Student: How does a small protein hold on to an exposed strand and its surroundings, where backbone groups need hydrogen-bond partners and aromatic rings sit among charged side chains? That is the problem at this site on a CENP-V/GFA domain-containing protein from Gammaproteobacteria.

The target sequence is: MEVKCHCGNIAISVDLPKQVTSCNCSICSRYQTLWAYYAPGDVEISVAENGEQNYCWGDRELEFVRCAHCGCITHYRTVAGEGEAKVAVNFRMVDAELIANIPIRYFNGKELL

The starting binder is: GIVLDDEFIAEVIENTYPSFYWYDAENGRWVYEYLILDEELDLYVDFAVDEDGKLLWVEYKPN

Predicted complex (target, then binder):
Amino acid sequence: MEVKCHCGNIAISVDLPKQVTSCNCSICSRYQTLWAYYAPGDVEISVAENGEQNYCWGDRELEFVRCAHCGCITHYRTVAGEGEAKVAVNFRMVDAELIANIPIRYFNGKELL
Amino acid sequence: GIVLDDEFIAEVIENTYPSFYWYDAENGRWVYEYLILDEELDLYVDFAVDEDGKLLWVEYKPN
């Protein structure tokens, strides 16, 4: 399936997830993201002419990616050498009708991260 | 060490925010999972309860 930012500049091809995670930590609550997790080899990412921007905070373990044109937060990835590599895809980019059919797991990142 | 009995489970539910929770559509219920560090044994007691506090499963994980 395809997960896109609002303007289409960033497009991500992944399998339909069995669940998405809602994290209540400070950054995820501000972004209002719904994460599905993939090994890097299971994600195909296309960035068109408008490019991407990144945000890395705290101990710099995660890199949050957004479209440089429309500002949508599309995914994050682990920084190299920070344990097992993974990509989290933000399913808020998917139509609300499709998200309604995907189970949500709630994670207490505020206290656990 | 932690003894995972009804009194301990009730105390955790009353005093601790769940680590994870979700709706289990196959069984028609909410599931609440707690990861509690047993400092004496240096391991996590990872257990889940239903809406009534009934133990559903337990797993012991290294710290």
């Amino acid at each position: 399936m395809e997960v896109k930012c609002h303007c289409g500049n960033i497009a991500i091809s992944v399998d339909l997830p069995k669940q998405v995670t809602s994290c209540n930590c400070s950054i995820c609550s501000r972004y209002q993201t719904l994460w599905a997790y993939y090994a890097p080899g299971d994600v195909e990412i296309s960035v068109a002419e408008n490019g991407e921007q990144n945000y890395c905070w705290g101990d710099r373990e995660l890199e949050f990616v957004r479209c440089a044109h429309c500002g949508c937060i599309t995914h994050y990835r682990t920084v190299a050498g920070e344990g097992e590599a993974k990509v989290a895809v933000n399913f808020r980019m998917v139509d609300a009708e499709l998200i309604a059919n995907i189970p949500i797991r709630y994670f207490n990142g505020k206290e656990l991260l | 060490g932690i003894v995972l009995d009804d009194e301990f489970i009730a105390e955790v539910i009353e005093n601790t925010y769940p680590s994870f929770y979700w709706y289990d559509a196959e069984n028609g219920r909410w599931v609440y999972e707690y990861l509690i560090l047993d400092e004496e044994l240096d391991l996590y007691v990872d257990f889940a309860v239903d809406e009534d506090g009934k133990l559903l499963w337990v797993e012991y994980k290294p710290n």

Tutor: The structures and outcomes here are all predictions, with no measured affinities behind them. In the starting model, the binder's first strand lies along the target, with backbone-to-backbone hydrogen bonds from its Ser19 to target Asn108 and from its Tyr21 to target Tyr106. The binder's Tyr21 and Trp30 both rest against that Tyr106. Its Phe20 covers target Arg105 and Phe107, its Trp22 also meets Arg105, and its Tyr17 leans on target Asn108.

Student: Take that as the running best. If the Tyr21Ser variant were built, would it bind the target better?

Tutor: Probably not; it is predicted to fall short. Serine removes the ring that lies against target Tyr106, and the binder no longer has a reliable placement. Serine could still make the backbone hydrogen bond, which suggests that the side chain matters too.

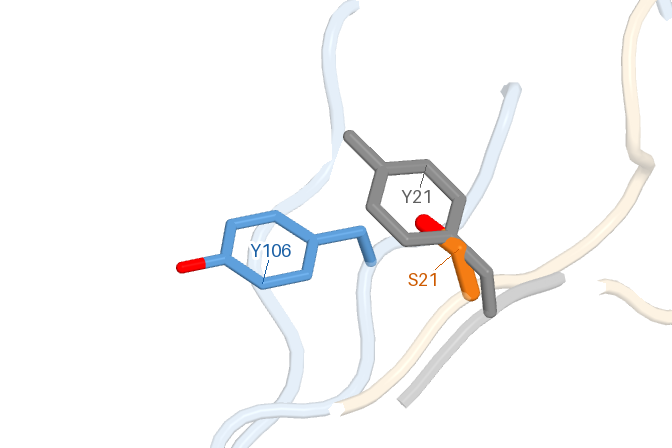
Tyr21Ser beside target Tyr106, with the old side chain in gray, the new one in orange and the target's residues in blue. Only one of the repeated predictions is pictured each time, with dashes for its possible hydrogen bonds; the text goes by what most predictions agree on, which may be fewer bonds.

Student: Is binding worse or better with Tyr21Phe?

Tutor: Neither; it is predicted to be about the same. Phenylalanine keeps both the backbone bond and the packing with target Tyr106, so the hydroxyl seems dispensable. A salt bridge also appears between binder Glu33 and target Arg105, without a net gain. Tyr21 stays.

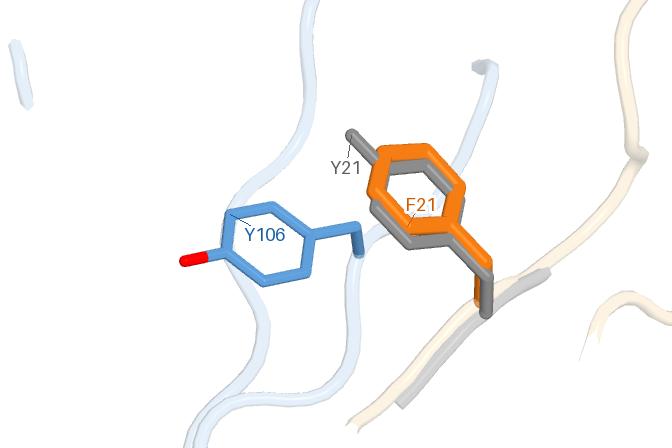
Tyr21Phe on the binder's first strand, with target Tyr106.

Student: What is the verdict on Tyr21Val?

Tutor: Detrimental, by prediction. Valine generally suits strands, but the model cannot settle on a bound arrangement. Its short, branched side chain probably cannot cover target Tyr106 as the ring does.

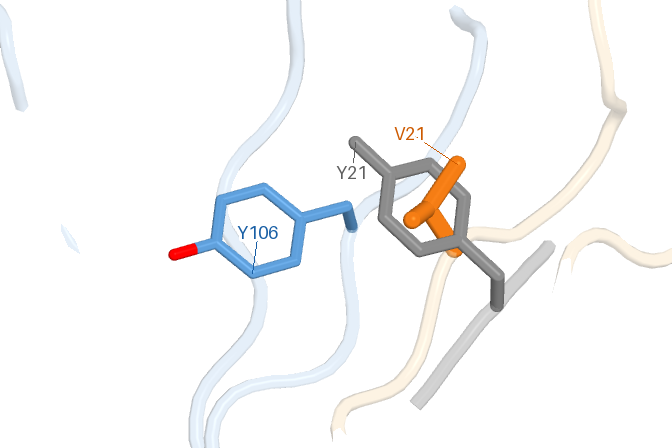
Tyr21Val next to target Tyr106.

Student: Would a binder with Tyr17Leu beat the running best?

Tutor: Probably not; they are expected to be even. This loop position trades tyrosine's contact with target Asn108 for leucine's with target Glu111. The exchange apparently brings nothing extra, and the change is not kept.

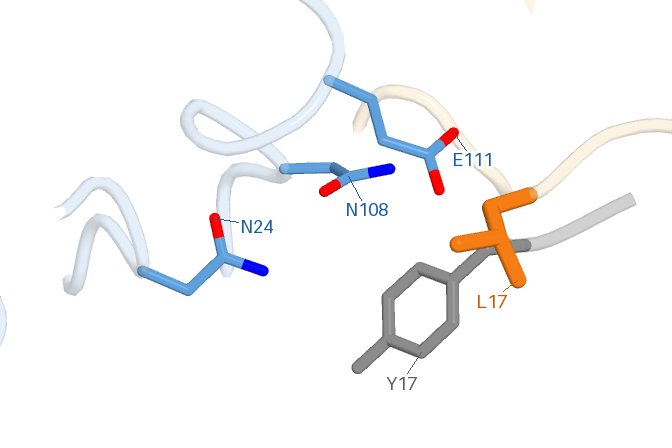
Tyr17Leu with target Asn24, Asn108 and Glu111.

Student: Does Asp42Asn make binding worse or better?

Tutor: Neither, in the prediction. Position 42 sits on the binder's third strand and makes no lasting contact with the target as either residue, so removing its charge plausibly matters little. Asp42 remains.

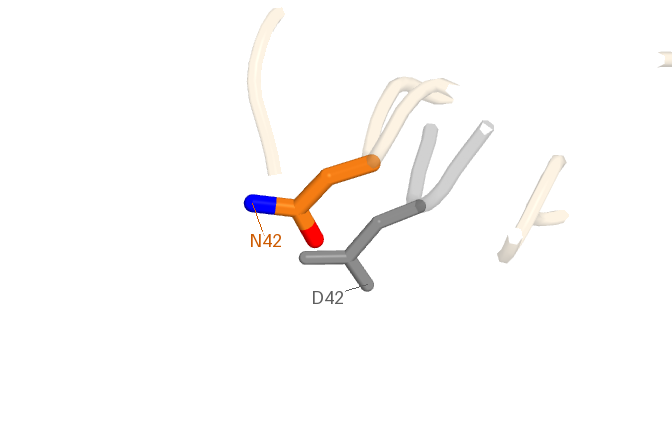
Asp42Asn, with no target residue near enough to be drawn.

Student: And the verdict on Trp30Met?

Tutor: It is predicted to be detrimental. Trp30 reaches from the binder's second strand to target Tyr106, and with methionine the binder's placement becomes uncertain. A thin, flexible chain is probably a poor substitute for the broad, rigid indole.

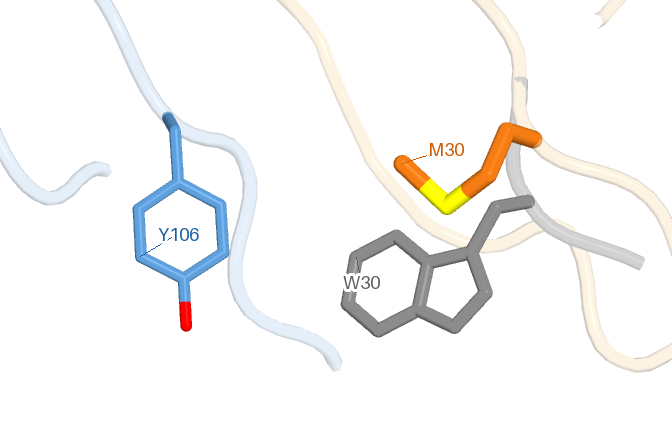
Trp30Met beside target Tyr106.

Student: Supposing Tyr21Ala were made, would it outdo the running best?

Tutor: Probably not; its computed binding is weaker. Only a methyl group remains where the ring meets target Tyr106, and no convincing complex forms. As with serine and valine, lost packing surface is the likely cause.

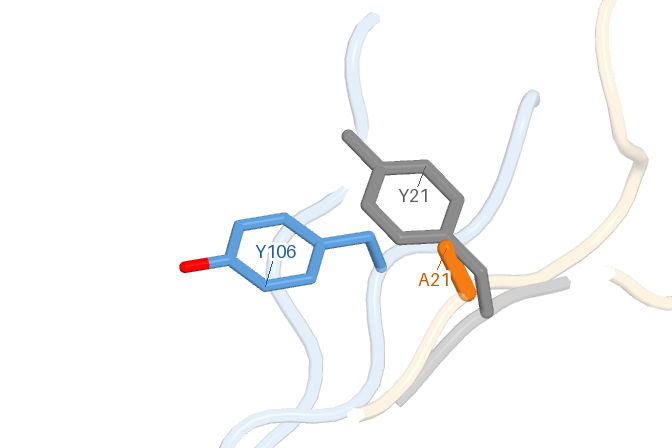
Tyr21Ala and target Tyr106.

Student: Is binding worse or better with Phe20Arg?

Tutor: Worse, the model predicts, and it finds no dependable way to seat the binder. Phe20 lies against target Arg105 and Phe107. Arginine removes that ring and would bring a positive charge near Arg105, and either could be responsible.

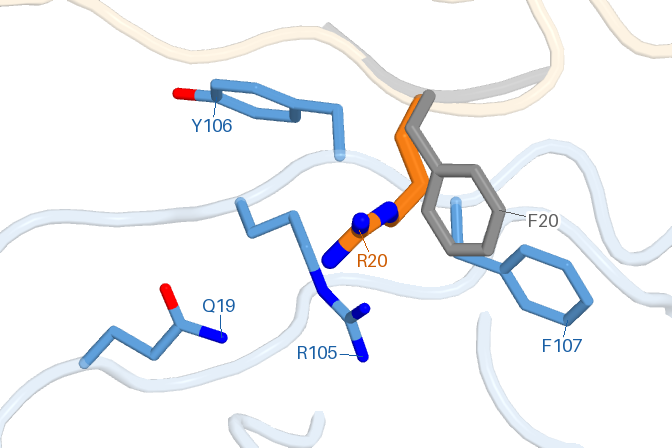
Phe20Arg laid onto the earlier design's pose, with target Gln19, Arg105, Tyr106 and Phe107.

Student: What about the verdict on Ser19Arg?

Tutor: Beneficial, with a large predicted gain. Arginine keeps the backbone bond to target Asn108 and adds packing against target Phe107 and Leu112. No salt bridge appears, so its long side chain probably helps by covering nonpolar surface beyond serine's reach. The adjoining binder loop adjusts too: Pro18 gains a backbone hydrogen bond to target Asn108, and Tyr17 moves from Asn108 to target Glu111. This becomes the running best.

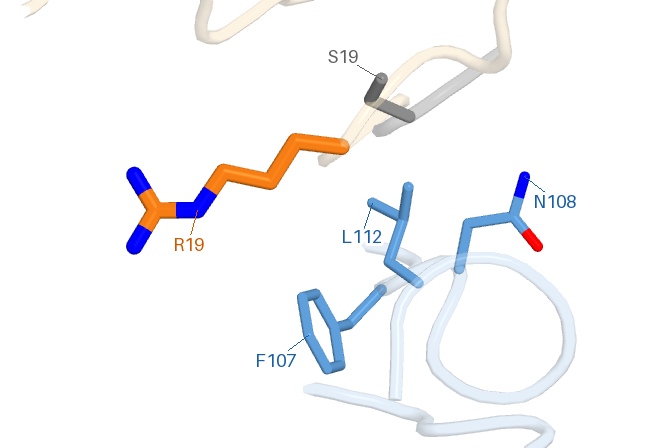
Ser19Arg with target Phe107, Asn108 and Leu112.

Student: With Arg19 carried forward, would Tyr21Met beat the running best?

Tutor: Probably not; it is predicted to fall far short. Methionine retains the backbone bond and still touches target Tyr106, so the contacts alone don't explain the drop. A flat ring may fit there in a way that a flexible chain cannot.

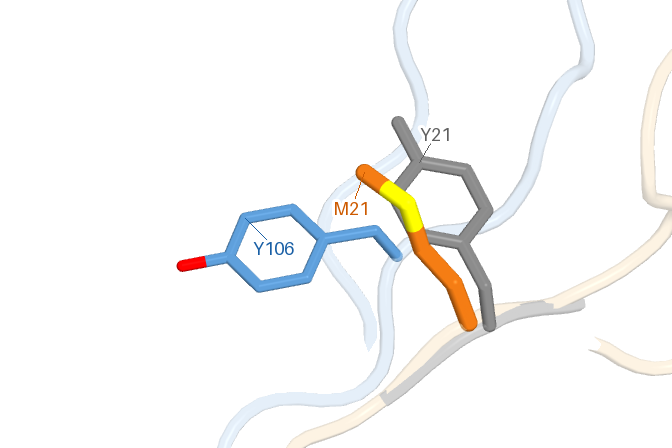
Tyr21Met alongside target Tyr106.

Student: On this new background, is binding worse or better with Tyr17Leu?

Tutor: Worse, by prediction, although the same change is neutral in the earlier round. Both residues now lie against target Glu111. Perhaps tyrosine, having shifted there, offers something leucine cannot match. The effect of a change can depend on its neighbours.

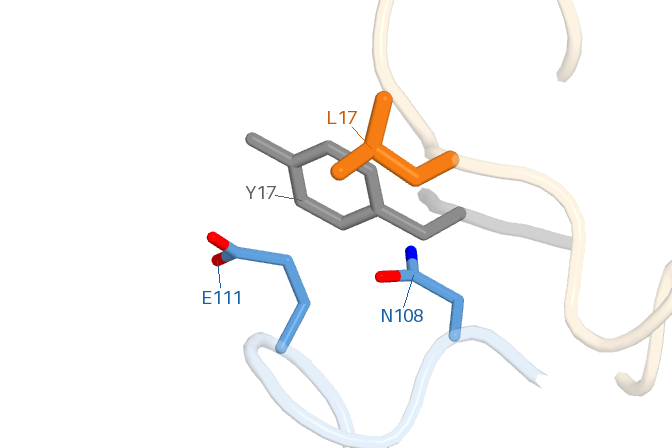
Tyr17Leu with target Asn108 and Glu111.

Student: Your verdict on Phe20Met?

Tutor: Detrimental in the model. Methionine reaches the same target residues, Arg105 and Phe107, so no partner is lost. My inference is that an aromatic face suits a guanidinium group and another ring better than methionine does.

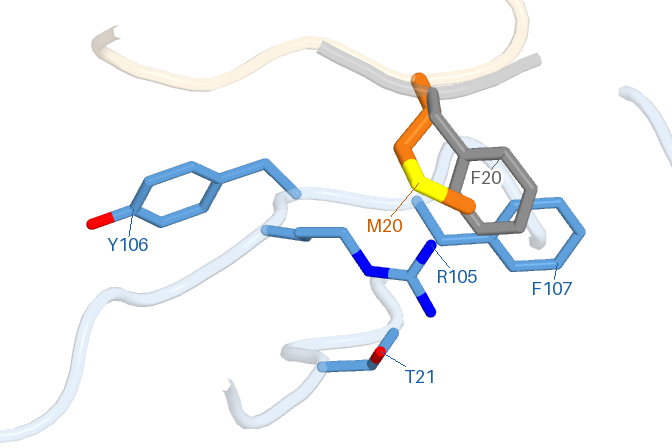
Phe20Met among target Thr21, Arg105, Tyr106 and Phe107.

Student: If Pro18Val were built, would it bind better than the running best?

Tutor: Most likely, yes, and by a wide predicted margin. Valine keeps this loop position's backbone hydrogen bond to target Asn108, while binder Tyr17 gains a hydrogen bond to target Glu111. Proline restricts the backbone, so replacing it may let the loop settle more favorably. The running best now carries Val18 and Arg19.

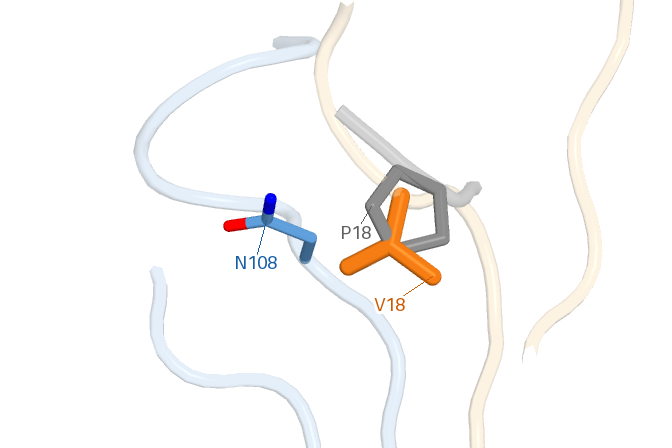
Pro18Val in the binder's loop, beside target Asn108.

Student: From there, is binding worse or better with Tyr17His?

Tutor: Neither; the prediction is about level. Like tyrosine, histidine both rests against target Glu111 and hydrogen-bonds to it. A smaller polar ring seems able to do the same job, and the running best keeps Tyr17.

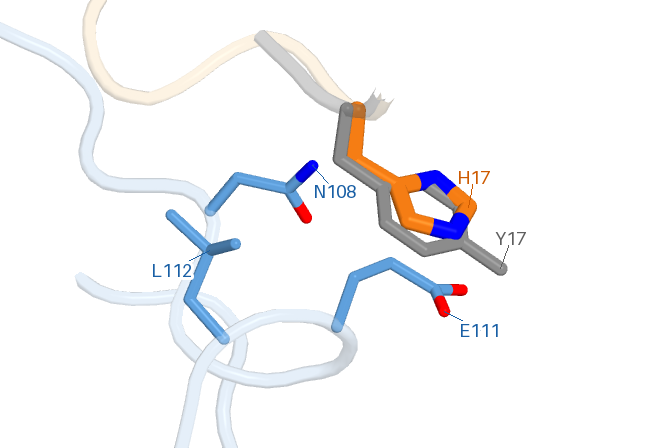
Tyr17His with target Asn108, Glu111 and Leu112.

Student: What is the verdict on Phe20Leu?

Tutor: It is expected to be detrimental. Leucine still contacts target Arg105 and Phe107, as methionine does. That both fall behind phenylalanine suggests that hydrophobic bulk alone does not replace the ring.

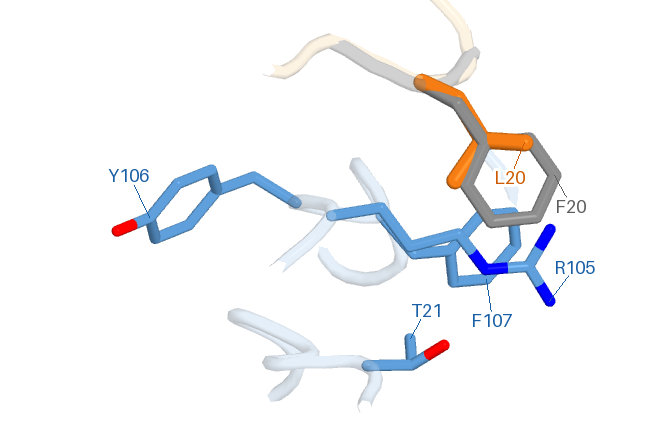
Phe20Leu with target Thr21, Arg105, Tyr106 and Phe107.

Student: Would a Tyr21Glu variant overtake the running best?

Tutor: Probably not; its predicted binding is far weaker, and no trustworthy bound position emerges. Glutamate gives up the ring against target Tyr106 and puts a charge there, which is probably costly to shield from water.

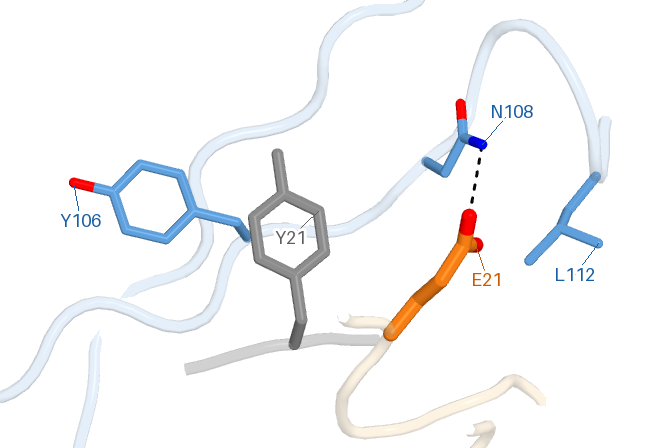
Tyr21Glu with target Tyr106, Asn108 and Leu112.

Student: Is binding worse or better with Tyr17Arg?

Tutor: Worse, as computed. Arginine stays against target Glu111 and replaces the hydrogen bond with a salt bridge, while binder Val18 gains contact with target Asn108. Those contacts look favorable and don't account for the loss. An exposed salt bridge may not repay the cost of ordering so flexible a side chain.

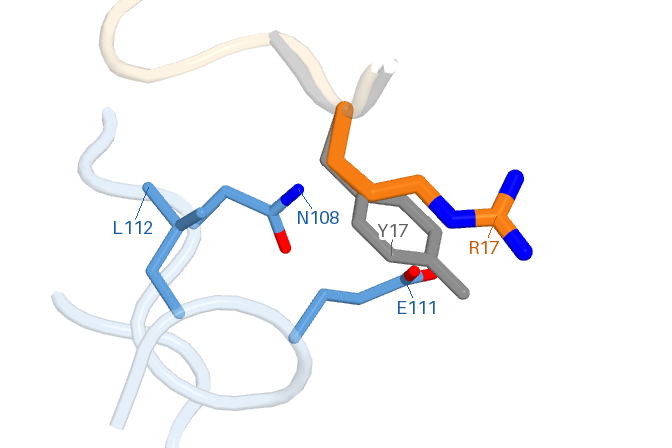
Tyr17Arg near target Asn108, Glu111 and Leu112.

Student: And the verdict on Tyr21Trp?

Tutor: Strongly detrimental, by prediction. Where tyrosine pairs with target Tyr106, tryptophan leaves the binder without a credible placement. Being aromatic is apparently not enough, and the larger indole may not fit a space that accepts a single six-membered ring.

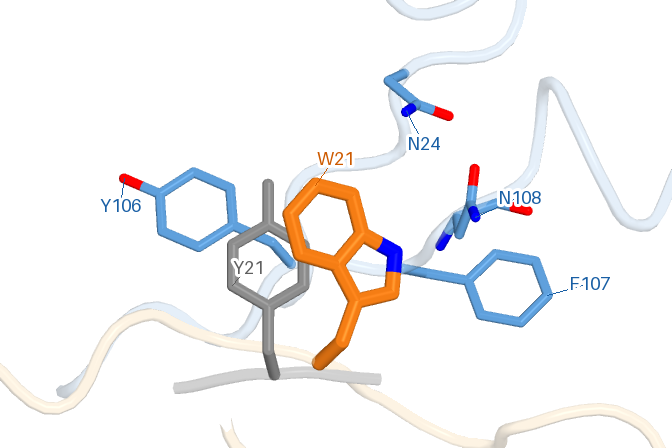
Tyr21Trp with target Asn24, Tyr106, Phe107 and Asn108.

Student: Assuming Tyr17Thr were built, would it beat the running best?

Tutor: Probably not; it is expected to fall far behind. Threonine touches target Asn108 and Leu112 as well as Glu111, but the hydrogen bond to Glu111 is gone. Losing that bond and the ring probably outweighs having more neighbours.

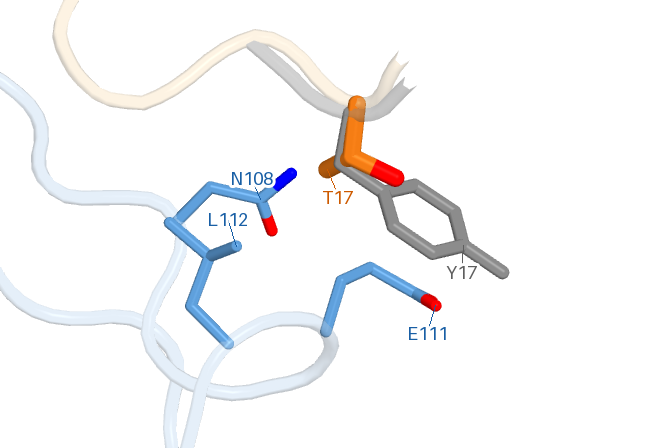
Tyr17Thr beside target Asn108, Glu111 and Leu112.

Student: Which design ranks best overall?

Tutor: The one with Pro18Val + Ser19Arg. It is predicted to bind far better than the starting binder, and its interface is modelled with confidence.

Its sequence is: GIVLDDEFIAEVIENTYVRFYWYDAENGRWVYEYLILDEELDLYVDFAVDEDGKLLWVEYKPN

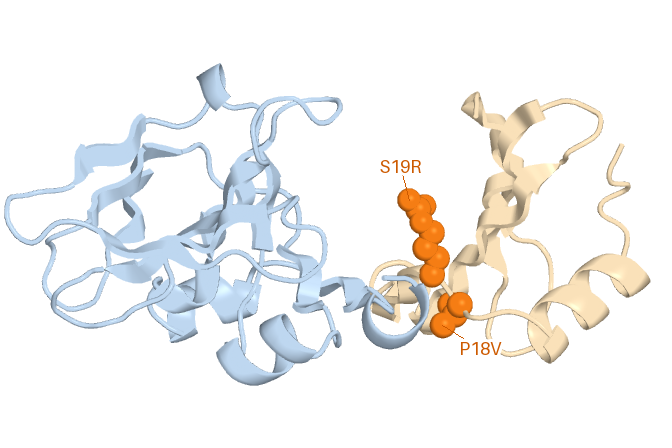
The whole final complex, with the target in pale blue, the binder in pale orange and the side chains from Pro18Val + Ser19Arg as orange spheres.

Student: So what does this target want from a binder?

Tutor: The predictions favor a strand that pairs with the target's backbone at Tyr106 and Asn108, with binder positions 17 to 22 and Trp30 carrying the interface. At binder position 21 they favor tyrosine or phenylalanine against target Tyr106, and at 20, phenylalanine against target Arg105 and Phe107. Trp30 is preferred over methionine, while Trp22 contacts target Arg105 but is never varied. At 19 they favor arginine, probably for its reach to target Phe107 and Leu112. In the binder's loop they favor valine over proline at 18, and at 17 a ring that can hydrogen-bond to target Glu111, either tyrosine or histidine.

They argue against small, flexible, charged or oversized residues at binder position 21, and against giving up the ring at 20, or at 17 once it lies against target Glu111. An added salt bridge or a wider spread of contacts does not by itself bring better predicted binding here; the shape of each side chain seems to matter more.